Designing a minibinder for a pyridoxamine 5'-phosphate oxidase family protein

The target is a pyridoxamine 5'-phosphate oxidase family protein from Actinomycetota.

Target sequence: MATWGAFADADPELASNALALLTQFGPGLGFLATVRADGGPRLHPICPVVADGQLWAFIIEASPKCADLRRDGRFALHAFPPEAVDDELAITGTAAEVPEAAPGDDRWRRLQAATEAHVGSDGEVLFRLDLESVMVATYASRGAFPPAYRTWRPSA

Starting binder sequence: SRRAELERRFREKYARFQARLEEYKEAIKEASENGSEENEERVEEAYRRAVVALIAVMAAAEDLADAGVEEFVDDLFFEVELLFRRRR

In silico complex, binder last:
């Protein structure tokens, strides 16, 4: 498992591409997959944040997605589809709840501001998303095939 | 209750989305009256903010639907149509 900062240090070009795909709408935008209590998948839209060398997510505490991550931190994250290109970003890893994080803390406020306050309100909790793998698919043009694939994993 | 908390989270996100949608409509009106590059950039910025707000609403709405509360979700459809009508 690795931080976003470790990823960016190891492969700055790929990290720059990944960040651009994740944040094409300003705030981060994507779909998060979690593991249900019965082992089945759950998929939801999410506004993730890259800041302080970490990848973060605010989750509504009452959401079943929060219970999923508290029980089993495994996740997959796919960036929201770009409007102009077919490029893709897919991340897998493990989420850990940030204990004692609360609205009004300096870090919470910085992360909330990075989402332009769309998330990070009362009733939400903060998770840190640690990286296991990052894949970027780059297409020469819309409708072209195949893409060039780049994958990064932390050293064993 | 869990349902009441999910309804509260939905209403908060929905109110923010409605505000962003109004900003988008205002930006479109201004750009139609004065088609400068600056005004077109403001339309795109307002669009991006509305999309982010919509995603937050969708996440909250899906939690409500999972809990068997579907009447709040139905109103969202019509406002989503308004958002994407201009994107051709």
């Amino acid at each position: 498992m690795a931080t976003w900062g470790a990823f960016a240090d190891a492969d700055p070009e790929l990290a720059s591409n990944a960040l651009a795909l994740l944040t094409q709408f300003g705030p981060g935008l994507g779909f998060l997959a979690t593991v249900r209590a019965d082992g089945g998948p759950r998929l939801h839209p999410i506004c993730p944040v890259v800041a302080d060398g970490q990848l973060w997510a605010f989750i509504i505490e009452a959401s079943p997605k929060c219970a999923d991550l508290r029980r089993d931190g495994r996740f997959a994250l796919h960036a929201f589809p770009p409007e102009a290109v077919d490029d893709e970003l897919a991340i897998t890893g493990t989420a850990a709840e940030v204990p004692e994080a609360a609205p009004g803390d300096d870090r919470w406020r910085r992360l909330q501001a990075a989402t332009e306050a769309h998330v990070g309100s009362d009733g939400e909790v903060l998770f840190r998303l640690d990286l296991e793998s990052v894949m970027v698919a780059t297409y020469a043009s819309r409708g072209a095939f195949p893409p060039a694939y780049r994958t990064w994993r932390p050293s064993a | 209750s869990r349902r009441a908390e999910l309804e509260r989270r939905f209403r908060e996100k929905y109110a923010r989305f409605q505000a962003r949608l109004e900003e988008y409509k205002e930006a479109i009106k201004e750009a139609s009256e004065n088609g400068s590059e600056e005004n077109e950039e403001r339309v795109e910025e307002a669009y991006r903010r509305a999309v982010v707000a919509l995603i937050a609403v969708m996440a909250a709405a899906e939690d409500l639907a999972d809990a068997g509360v579907e009447e709040f979700v139905d109103d969202l459809f019509f406002e989503v149509e308004l958002l994407f009508r201009r994107r051709r």

All structures and binding effects here are computed rather than measured, so they may be mistaken.

What does D63->E do in the binder's second helix? The design ranks far worse, and the edit is dropped. The aspartate hydrogen-bonds to target S63 and rests against P64, whereas the glutamate version cannot be placed reliably on the target. The charge is unchanged, which suggests that this site has little room for an extra carbon.

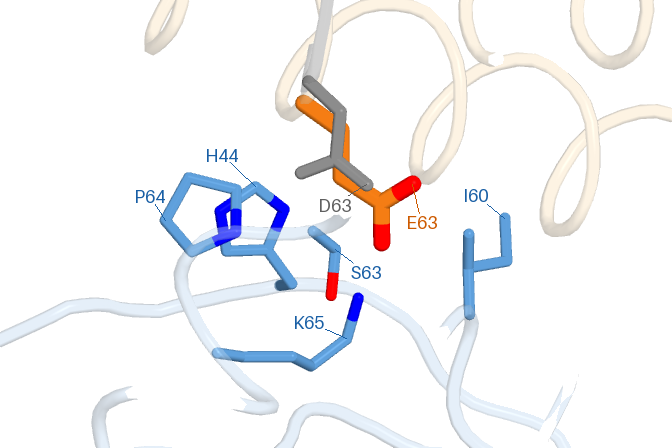
D63->E near target S63, P64 and K65, with the old side chain in gray, the new one in orange and target residues in blue. Here and below, any dashes link polar atoms that lie close in one sampled model; the text follows the consensus of the predictions, so the two can differ.

How does A59->D, on the same helix, fare? The modelled interaction gets stronger, and this becomes the working design. Alanine only grazes target H44 and P45. Aspartate forms a salt bridge with target K65, so the gain probably comes from giving that positive charge a partner.

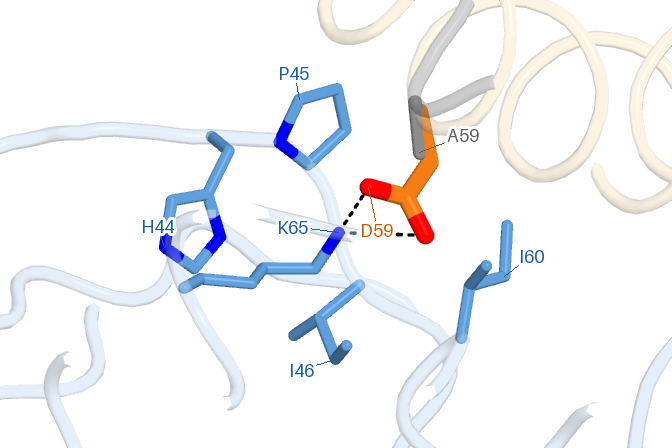
A59->D with target H44, P45 and K65.

What comes of Y47->W/R48->K/E62->L, all in the second helix? The result is expected to be a stronger binder, and all three edits are kept. Tryptophan gives up tyrosine's hydrogen bond to target E83 but lies against both E83 and F25. Lysine touches F25 as arginine did, and position 62 trades contact with target P45 for H44. More nonpolar contact may explain the gain, though no single edit can take the credit.

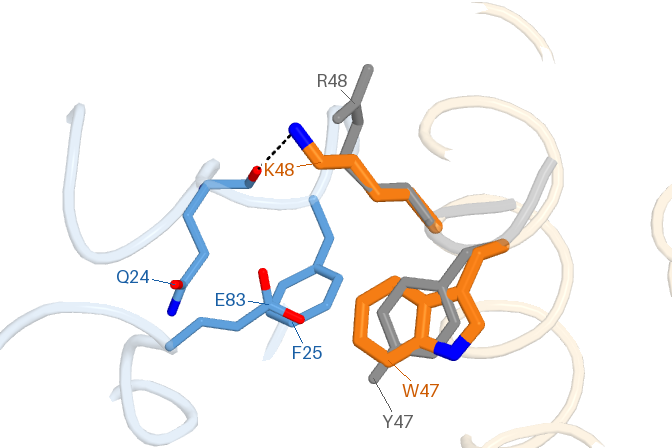
Y47->W and R48->K with target Q24, F25 and E83.

What about A53->D, next to target H118? It ranks worse and is discarded. Both side chains merely brush H118, while nearby contacts shift. Binder V52 exchanges target H118 for A117, binder R16 loses its packing with A117, and binder R49 loses its packing with target E116. The new charge seems to unsettle its neighbours without finding a partner.

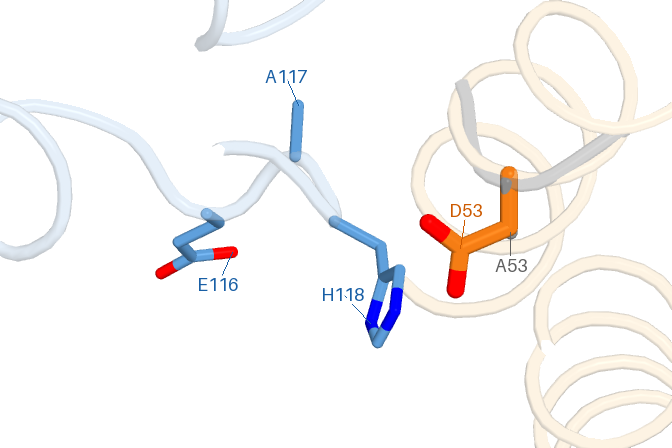
A53->D with target E116, A117 and H118.

How does the working design respond to D59->E? The modelled interaction gets much weaker, so aspartate stays. In the working design, D59 hydrogen-bonds to target H44 and sits against P45, besides pairing with K65. Glutamate keeps the salt bridge but loses the other two contacts. Charge alone is apparently not enough, and the shorter side chain seems better placed to reach all three partners.

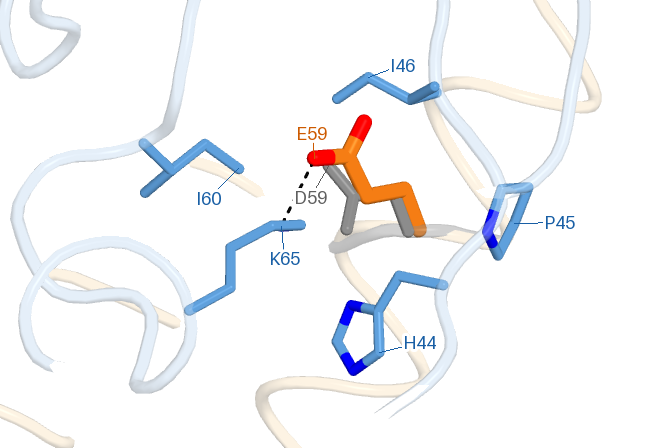
D59->E with target H44, P45 and K65.

What happens with E5->Q/R49->F/D63->W, spread over both helices? This step ranks far worse and is not kept. The original residues touch target A62, E116 and the S63 and P64 pair, respectively, and the variant has no dependable binding position. A bulky tryptophan is a plausible culprit where even glutamate fares poorly, but the other edits may contribute.

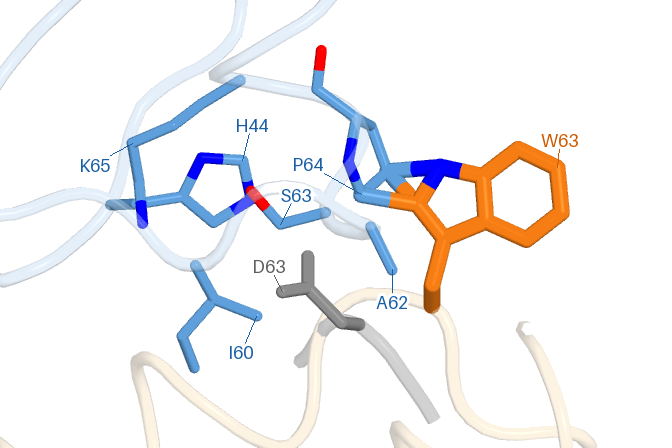
D63->W with target A62, S63 and P64.

Where does L6->M/R20->Y/I55->L leave the design? Predicted binding is about the same, and the working design stands. In the first helix, methionine loosens the contact with target A62, and tyrosine loses arginine's contact with target H118 and its hydrogen bond to the E116 backbone. In the second, leucine meets target L29, P45 and F80, just as isoleucine does. A level result can hide effects that cancel.

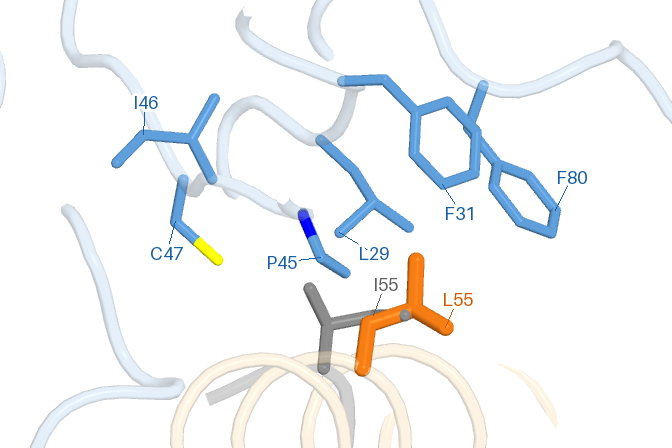
I55->L with target L29, F31, P45 and F80.

What is the effect of L6->A/E44->F/A53->Q? The variant is expected to be a much weaker binder and is set aside. It removes the leucine lying against target A62, replaces an acid close to the like charge of target E83, and enlarges the residue beside target H118. No trustworthy complex emerges, so contacts cannot show which edit does the harm.

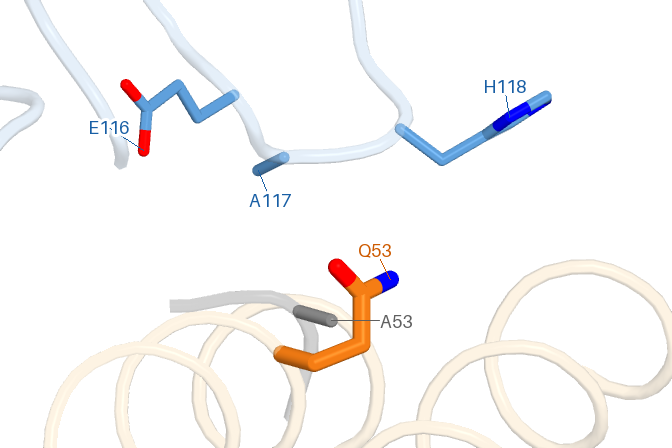
A53->Q with target E116, A117 and H118.

How does L6->V/D59->E/D66->E turn out? It ranks far worse, and none of it carries forward. Valine still touches target A62, and E66 makes a salt bridge with target R42, which D66 only skims at this stage. But E59 again holds target K65 while losing H44 and P45. That edit causes a large drop alone and could account for this one.

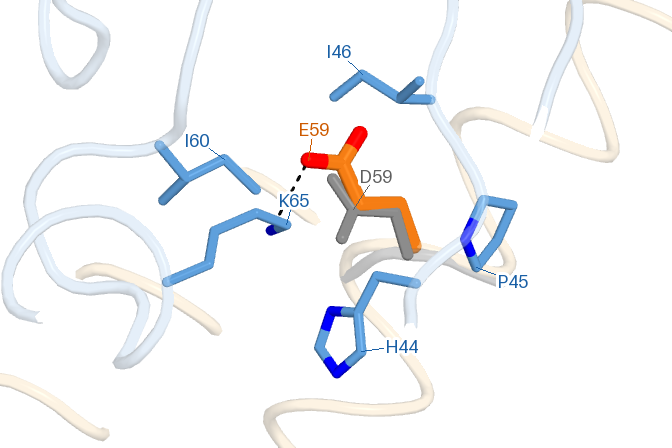
D59->E with target H44, P45 and K65.

What follows from L6->E/E12->Q/D63->E? The design ranks far worse and is abandoned, with no reliable placement on the target. The edits put a charge where leucine meets target A62, neutralize a residue that hydrogen-bonds to target S121 near the acidic E124, and lengthen the partner of target S63. Since D63->E gives the same result by itself, little can be learned about the other two.

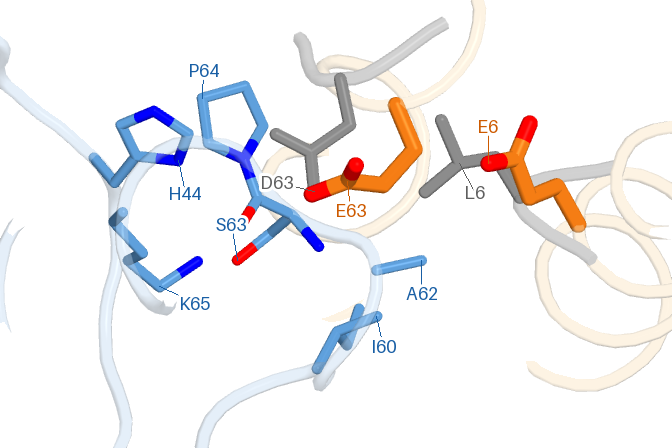
D63->E and L6->E with target A62, S63 and P64.

What does I55->L do alone? The modelled interaction gets stronger, making this the working design. Leucine keeps target L29, P45 and F80 and now reaches F31 too, while binder D66 settles against target P64. Leucine branches farther from the backbone than isoleucine, which may suit this hydrophobic patch. In the earlier combination, L6->M and R20->Y probably offset the benefit between them.

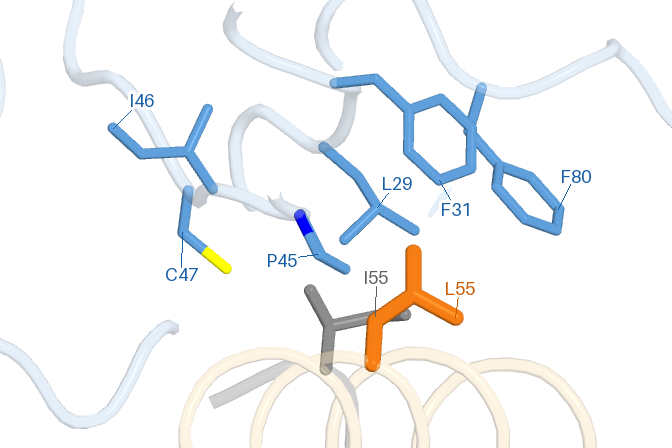
I55->L with target L29, F31, P45 and F80.

How does K13->Y/R16->E/W47->A compare? Its ranking is essentially unchanged, so it is not adopted. In the first helix, tyrosine lies against target H118, which lysine only grazes in the working design, and hydrogen-bonds to target E124. Position 16 stays in touch with H118. Alanine, however, gives up tryptophan's contacts with target F25 and E83, so gains on one helix may balance losses on the other.

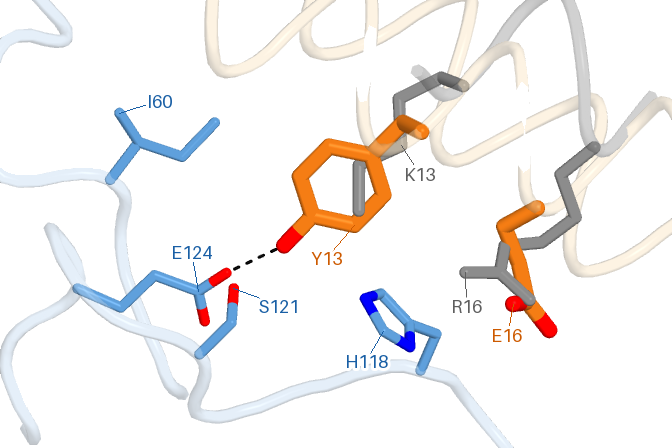
K13->Y and R16->E with target H118, S121 and E124.

What results from L55->V/M58->F/D66->K in the second helix? The modelled interaction gets much weaker, and the edits are rejected. The smaller valine keeps target L29 and P45 but loses F31 and F80. Phenylalanine, like methionine, hardly reaches P45. Lysine loses the contact with target P64 and the salt bridge that D66 by now makes with target R42. Both the thinner packing and the reversed charge are plausible causes.

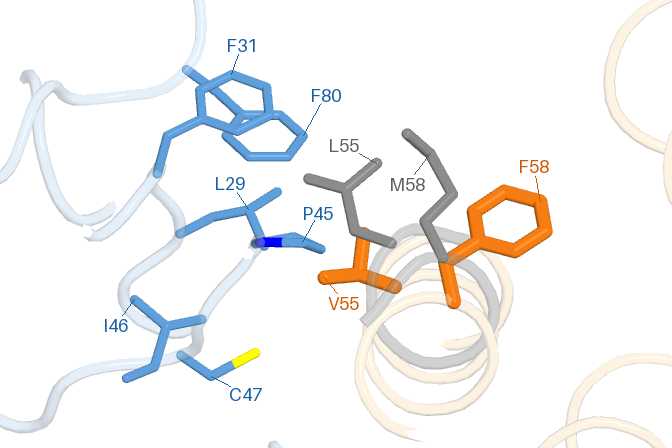
L55->V and M58->F with target L29, F31, P45 and F80.

What does R2->K/Y14->K/A56->M bring? The design is expected to be a stronger binder and becomes the working design. In the first helix, K2 loses arginine's hydrogen bond to the backbone of target A62, and neither residue at 14 makes lasting contact. In the second, methionine reaches target P45, I46, C47 and V119, where alanine has no stable partner. Filling this largely nonpolar space is the likeliest explanation, although the edit is not tested alone.

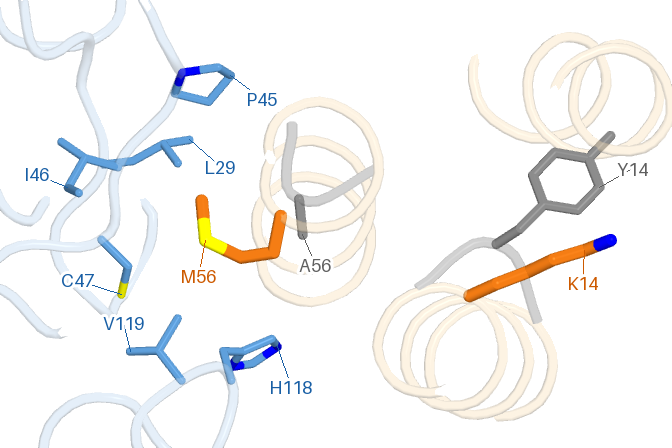
A56->M and Y14->K, with target P45, I46, C47 and V119.

How does D59->M fare? It ranks worse, so aspartate remains. Methionine lies against target P45 and K65 but loses the salt bridge to K65 and the hydrogen bonds to H44. Nonpolar contact seems a poor substitute for these polar links.

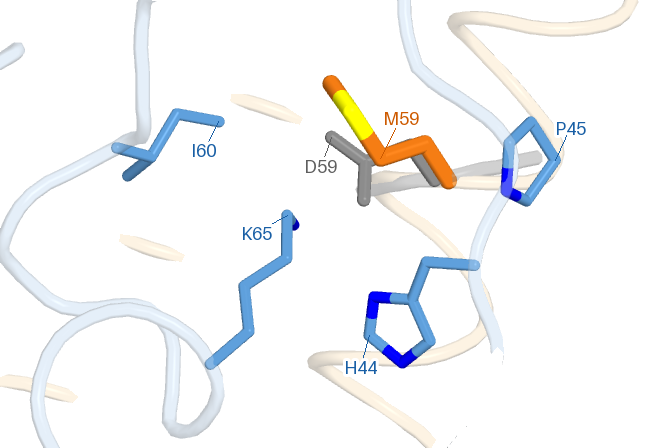
D59->M with target H44, P45 and K65.

The best design overall carries R2->K/Y14->K/Y47->W/R48->K/I55->L/A56->M/A59->D/E62->L. It ranks far better than the start, and its interface is predicted with confidence.

Final binder sequence: SKRAELERRFREKKARFQARLEEYKEAIKEASENGSEENEERVEEAWKRAVVALLMVMDAALDLADAGVEEFVDDLFFEVELLFRRRR

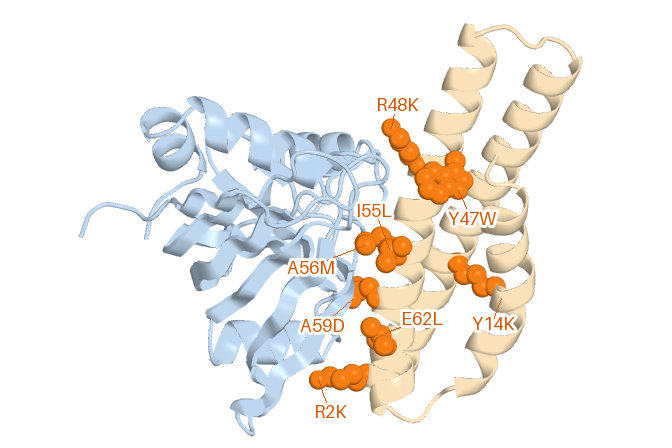
The final complex, with the target in pale blue, the binder in pale orange and side chains that differ from the start as orange spheres.

For this target, the predictions favor a second helix with a hydrophobic centre and short acids beside it. Leucine at binder position 55 covers target L29, F31, P45 and F80, and methionine at 56 appears to suit the space by target I46, C47 and V119. Aspartate is preferred at 59, for target H44 and K65, and at 63, for target S63 and P64. Binder D66 adds a salt bridge to target R42.

Around this centre, the favored design sets binder W47, K48 and V51 against target F25, though tryptophan is not shown to be essential. Binder L6 rests on target A62, and the long polar side chains at 9, 12, 13, 16, 20 and 49 engage the target's stretch from E116 to E124. These roles rest on modelled contacts more than on isolated edits.

The predictions argue most clearly against glutamate at 59 or 63, and also against methionine at 59 and aspartate at 53. Shrinking 55 and making 66 positive are suspect, but appear only in combination. Here, side-chain length and shape seem to matter as much as matching charge.